Interviewer: The target is a MarR family DNA-binding transcriptional regulator from Acidobacteriaceae: MDESQRDQRYQQTRQALRAMKRILTHFRVLMDDELRPQGVTTAQMQVLFAVRNTPGSSGAQLARSCYITPQTTQALLKHLEEAGFIVRGKDPVNDRIVTARITPAGERLVQSVEKTVRGLQAGLWQGVTDSELTRFNALLERCLCNLDIADESAGGCR

The starting design is a 64-residue minibinder: MSLFQELFGFALGGDDERSLRLFIAFAESEIAETKDPEDREFYRSLLERSQERLVEERERRRRQ

Structure prediction before any mutation:
Amino acid sequence: MDESQRDQRYQQTRQALRAMKRILTHFRVLMDDELRPQGVTTAQMQVLFAVRNTPGSSGAQLARSCYITPQTTQALLKHLEEAGFIVRGKDPVNDRIVTARITPAGERLVQSVEKTVRGLQAGLWQGVTDSELTRFNALLERCLCNLDIADESAGGCR
Amino acid sequence: MSLFQELFGFALGGDDERSLRLFIAFAESEIAETKDPEDREFYRSLLERSQERLVEERERRRRQ
Repeated sequence: MDESQRDQRYQQTRQALRAMKRILTHFRVLMDDELRPQGVTTAQMQVLFAVRNTPGSSGAQLARSCYITPQTTQALLKHLEEAGFIVRGKDPVNDRIVTARITPAGERLVQSVEKTVRGLQAGLWQGVTDSELTRFNALLERCLCNLDIADESAGGCR
Repeated sequence: MSLFQELFGFALGGDDERSLRLFIAFAESEIAETKDPEDREFYRSLLERSQERLVEERERRRRQ
């Protein structure tokens, strides 16, 4: 392999990394624009999704699932409750434990955000065949395995 | 986990040291770039928790 071929490969791999970063950054900008008019933060949405995924969870359980502190979780739950997106109650076994459940307004907000995310994805993959996406995912999995950061549930590494 | 959480948070593949270090790097990047104070506090909290877990994981391995 000569120097020109090594240079060309380096530029192609650099281009791929640059493109991935731009795509994900663009999604962040679009999501911030979606949430801003609705008066909710990304942080609030992370916790609201956790509440929807596990109804009746305690603040401690939600903090663990979001990988944040109990103090930060309580602040976000307070904001979500004040906005009407959750209600709090008592755990049926231990009534000292305060639980959270999503409201109909919270469910509508979650569904609106899910629709926006699905629309962003549909636009990103427009014109990409299922075969091409399968090959793309296989390449990404190989890269993740090379860095030893593959998801254990995604399948085996070489 | 929802696609929102995967795209705008970070899905950990495990609790091993390498995964925790990746999560720490993600949190540090978001703290530096996030403009909303509540979002920044979320990522700061995520960073703090991940650092605590990393210390715990290193202690557990040392005992083995």

How does it sit?

Designer: Its first helix lays F4 and F8 against a largely hydrophobic target surface that includes F27, M31 and F49. Its third helix sets F42 against target A43, Q46 and I68, flanked by hydrogen bonds from binder E38, D39 and S45. All the structures and outcomes here are computed predictions about the interface, not measurements.

Interviewer: Binder E38 hydrogen-bonds to target T41, Q44 and H79. Would E38D disrupt binding?

Designer: Yes, predicted binding weakens. Aspartate keeps the bonds to Q44 and H79 but loses that to T41, probably because it is too short to satisfy the whole polar cluster.

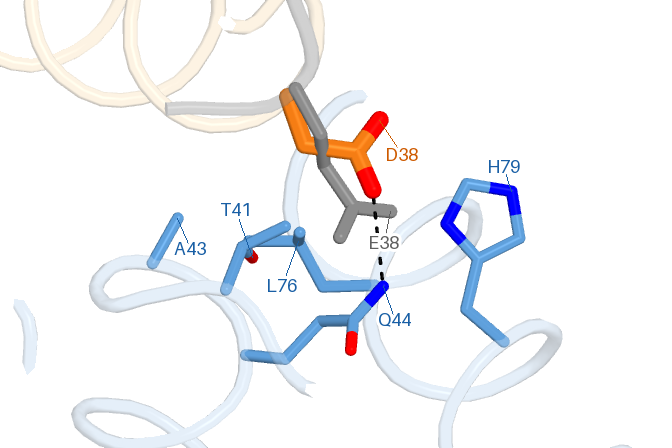
E38D near target T41, Q44 and H79, with the old side chain gray, the new one orange and target residues blue. These views use one predicted model apiece and draw its polar contacts as dashes; the text goes by what most predictions agree on, which may be fewer bonds.

Interviewer: Binder F42 rests against target A43, Q46 and I68. Does F42L improve binding, or is it a liability?

Designer: It's a severe predicted liability. No reliable bound arrangement emerges, so I can only infer that leucine fills this space less well than an aromatic ring.

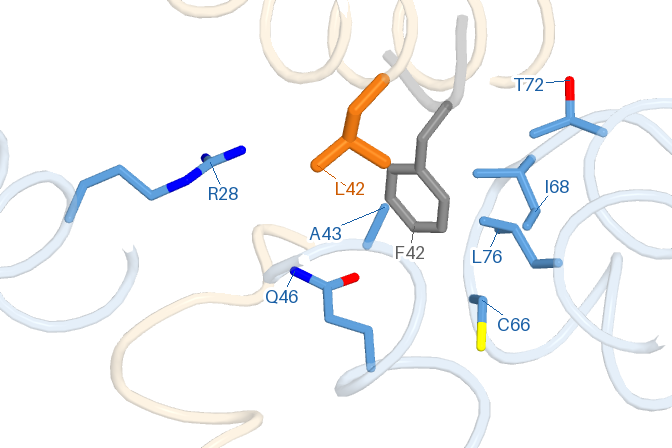
F42L near target A43, Q46 and I68.

Interviewer: Binder F23, on the second helix, touches target Y67. Does F23R improve binding?

Designer: Yes, in the prediction, so this becomes the template, the design that later replacements build on. Arginine still meets Y67, while binder L12 loses its contact there. A positive charge may suit the face of the tyrosine ring.

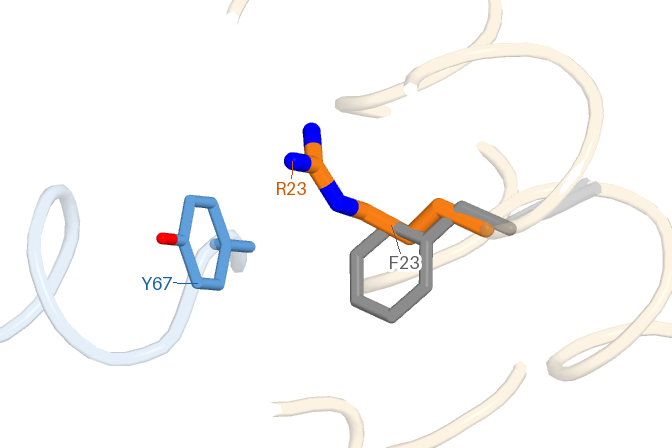
F23R beside target Y67.

Interviewer: Binder F8 contacts target F27, R28 and M31, and its backbone bonds to Q46. Would F8M disrupt binding?

Designer: No, modelled binding looks undisturbed, and the template keeps F8. Methionine retains only the R28 contact, so the contacts don't explain the tolerance.

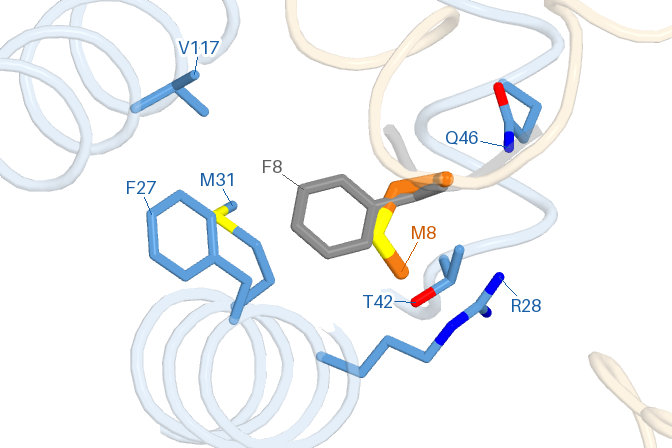
F8M near target F27, R28 and M31.

Interviewer: Binder E38 bonds to its polar cluster, and L46 touches target Y67. Does E38K with L46A improve binding, or is it a liability?

Designer: It's a major predicted liability, with no dependable placement of the binder. Reversing the charge could break the polar network, and alanine removes hydrophobic surface, but this trial can't separate those effects.

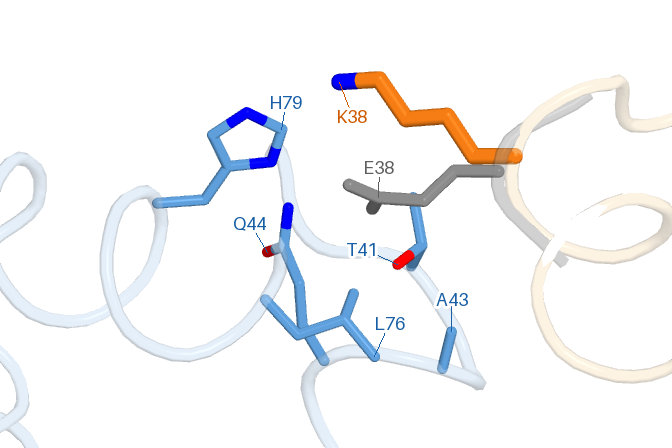
E38K, laid onto the earlier design's pose, near target T41, Q44 and H79.

Interviewer: Staying with binder E38 and its bonds to target T41, Q44 and H79, does E38N improve binding?

Designer: No, it makes predicted binding worse. Asparagine only grazes Q44, although binder D36 and D39 pick up contacts with T41. Taken with aspartate, this suggests that glutamate's reach matters.

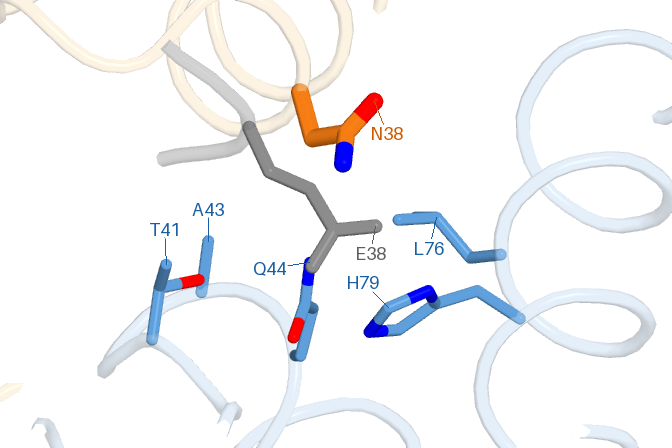
E38N near target T41, Q44 and H79.

Interviewer: Binder G9, in a loop, just brushes target Q46. Would G9A disrupt binding?

Designer: Yes, computed binding suffers. Alanine makes no closer contact, and binder F4 loses touch with target V117. Glycine may permit a backbone shape that helps seat the first helix.

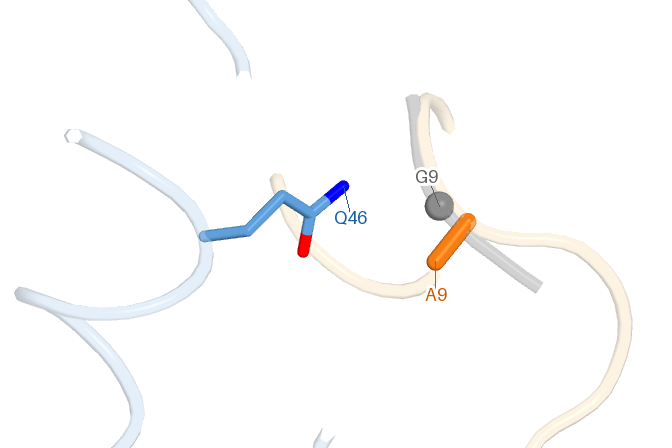
G9A beside target Q46.

Interviewer: Back to binder F42, against target A43, Q46 and I68. Does F42W improve binding, or is it a liability?

Designer: It's a predicted liability. Tryptophan keeps those neighbours and also reaches target C66 and L76, so more contact isn't necessarily better. Since leucine also loses ground, the site seems to prefer phenylalanine's size and shape.

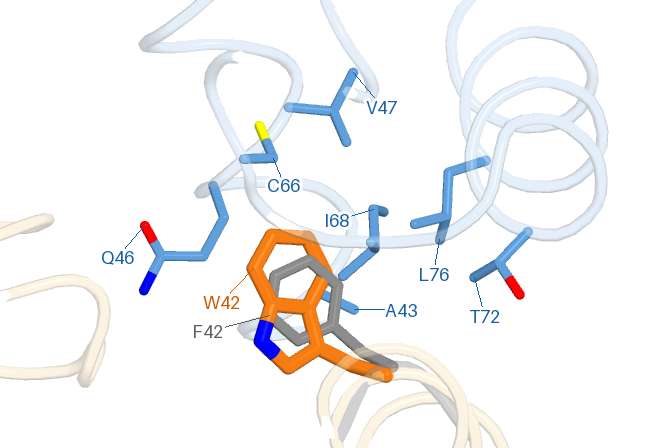
F42W near target A43, Q46, C66, I68 and L76.

Interviewer: Binder S45 nestles against target I68 and T72, hydrogen-bonding to T69 and T72. Does S45N improve binding?

Designer: No, it makes predicted binding far worse. Asparagine keeps the hydrogen bonds but loses the close fit against T72, and binder E41 loses its bond to that threonine. The larger side chain probably crowds a tight spot.

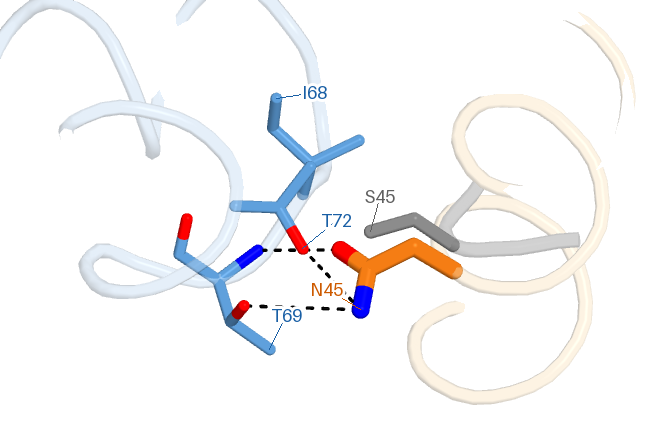
S45N near target I68, T69 and T72.

Interviewer: Binder F8 lies across target F27, R28 and M31. Would F8W disrupt binding?

Designer: No, it looks undisturbed in the prediction, and F8 stays. Tryptophan keeps those contacts and adds target T42, while binder F4 loses target V117. This position appears to accept various large hydrophobic residues.

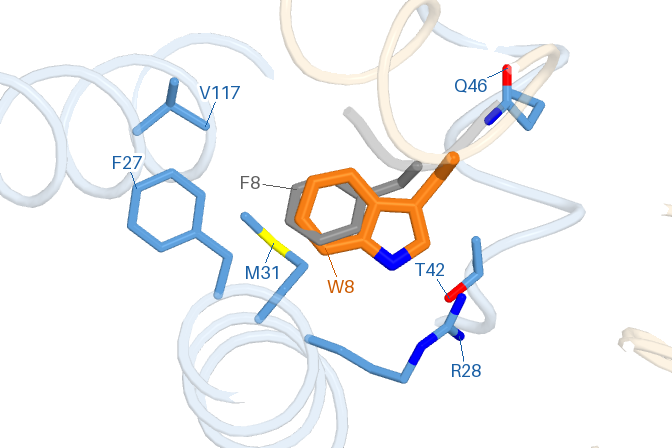
F8W near target F27, R28, M31 and T42.

Interviewer: Binder L46, on the third helix, leans on target Y67. Does L46M improve binding, or is it a liability?

Designer: It improves predicted binding and joins the template. Methionine still touches Y67, and binder F42 now reaches target C66 and L76. The flexible, unbranched chain may let that nearby ring settle better.

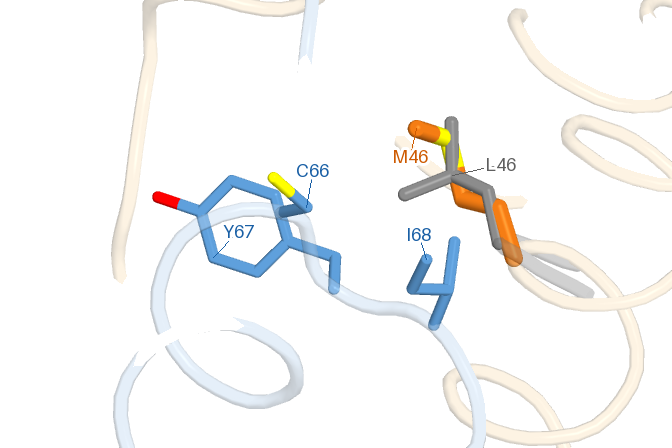
L46M near target C66, Y67 and I68.

Interviewer: Binder D39 bonds to the backbone of target T42 and A43, close to the similarly charged target D32. Does D39N improve binding?

Designer: No, the prediction is roughly neutral, so the template is unchanged. Asparagine keeps the backbone bonds and removes the charge repulsion, but sits less snugly against T42. Those effects may cancel.

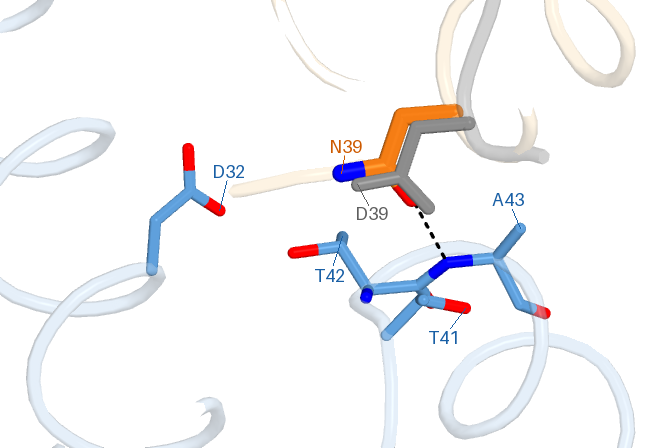
D39N near target D32, T42 and A43.

Interviewer: Binder R18 forms a salt bridge with target D148, and S45 bonds to target T69 and T72. Would R18E with S45E disrupt binding?

Designer: Yes, modelled binding is badly disrupted. The salt bridge goes, along with a bond to the backbone of target L147. Binder E45 keeps serine's hydrogen bonds, but E41 loses target T72 and F42 loses target L76. Charge reversal, crowding or both could be responsible.

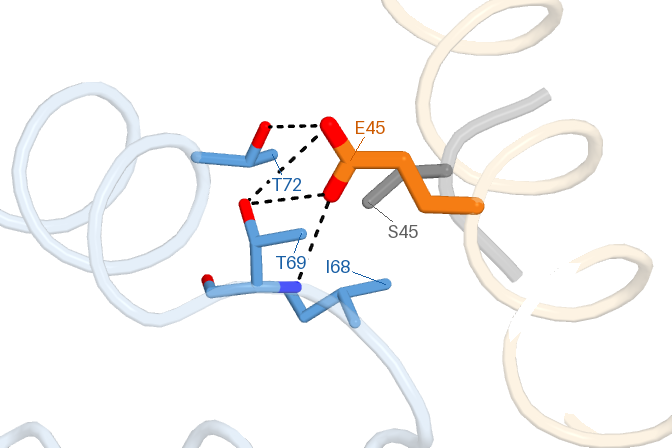
S45E near target I68, T69 and T72.

Interviewer: Binder E30 makes a salt bridge with target R28. Does E30N improve binding, or is it a liability?

Designer: Neither; it's predicted to be neutral, and E30 stays. Asparagine hydrogen-bonds to R28, as binder Y43 now does, which may compensate for the lost charge pairing.

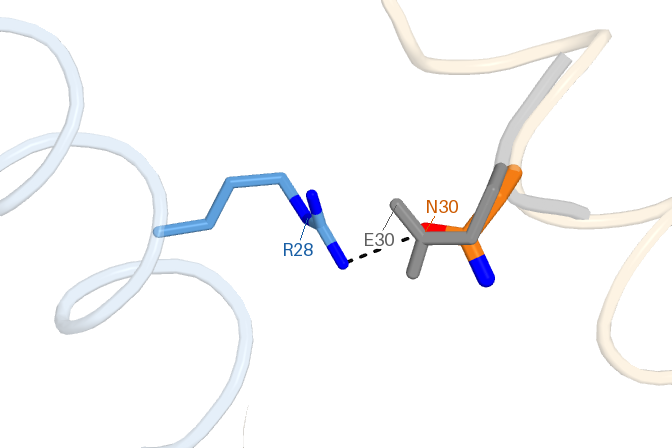
E30N beside target R28.

Interviewer: Binder D36, in a loop, scarcely meets target T41. Does D36R improve binding?

Designer: No, it makes computed binding worse. Arginine lies against T41 and bonds to the backbone of target V40, but binder E41 loses its bond to target T72. The new contacts may come at the cost of shifting the third helix.

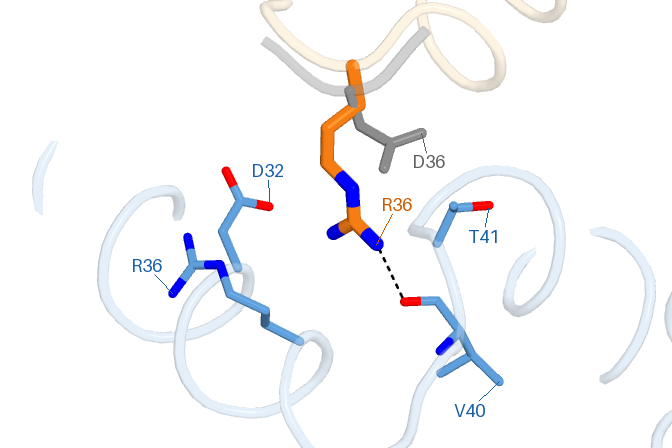
Binder D36R near target D32, V40 and T41.

Interviewer: Binder L3 touches target V117. Would L3F disrupt binding?

Designer: No, predicted binding holds about level, and L3 stays. The ring touches V117 and adds target Q121, while binder F4 loses V117 and M46 loses target Y67. That looks like an even trade.

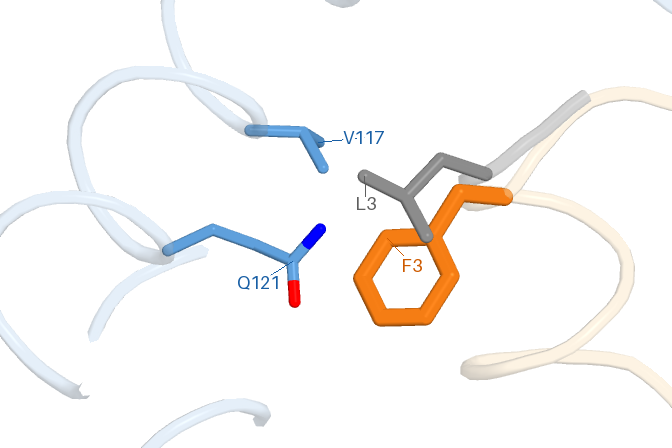
L3F near target V117 and Q121.

Interviewer: Binder L3 meets target V117, and E30 pairs with target R28. Does L3S with E30K improve binding, or is it a liability?

Designer: Neither; the pair is neutral in the prediction and isn't kept. Serine only skims target V117 and Q121, and lysine puts a positive charge near R28. Apparently neither original contact is essential.

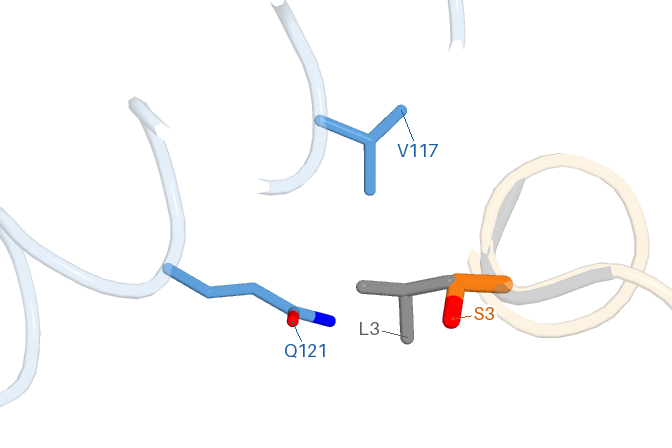
L3S near target V117 and Q121.

Interviewer: Binder F10, in a loop, hardly reaches target Y67, while D39 bonds to the backbone of target T42 and A43. Does F10G with D39N improve binding?

Designer: Yes, predicted binding improves, and both enter the template. Asparagine keeps those bonds without repelling target D32. Glycine itself makes little contact, but binder A11 now meets target Y67, L3 reaches target Q121, and R18 touches target I149. Since D39N alone is neutral, F10G probably matters, by itself or in combination, perhaps by freeing the loop.

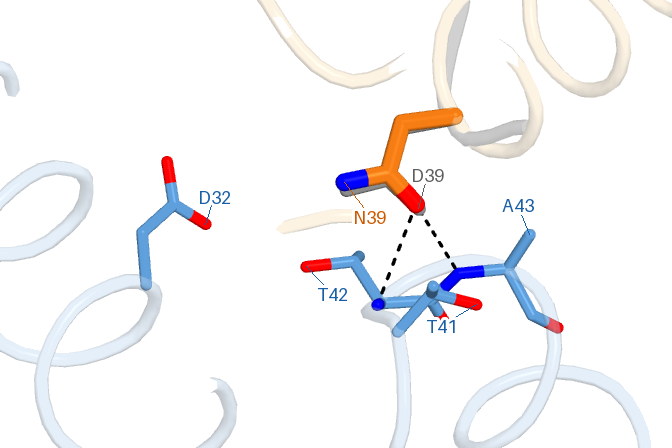
D39N near target D32, T41, T42 and A43.

Interviewer: Which design comes out best overall?

Designer: The one carrying F10G, F23R, D39N and L46M, predicted to bind far better than the start: MSLFQELFGGALGGDDERSLRLRIAFAESEIAETKDPENREFYRSMLERSQERLVEERERRRRQ

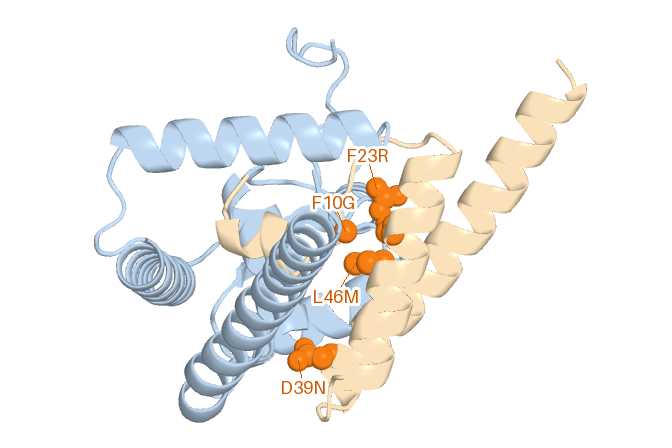
The whole final complex, with the target pale blue, the binder pale orange and side chains that differ from the start as orange spheres.

Interviewer: What does this target want from a binder?

Designer: The predictions favor a closely fitted third helix: glutamate at binder position 38 to reach target T41, Q44 and H79, phenylalanine at 42 against target A43, Q46 and I68, and a small serine at 45 beside target T69 and T72. Either aspartate or asparagine at 39 can bond to the target's backbone.

On the first helix, F4 makes broad hydrophobic contact, though no trial replaces it, and position 8 accepts phenylalanine, methionine or tryptophan. The following loop does best with glycine at 9 and, alongside N39, at 10. Near target Y67, the predictions prefer arginine at binder position 23 and methionine at 46. Binder positions 3 and 30 are forgiving.

They disfavor shortening 38, resizing 42, enlarging 9 or 45, and placing arginine at 36. Charge reversals at 18 and 38 also look risky, although each appears only together with another replacement.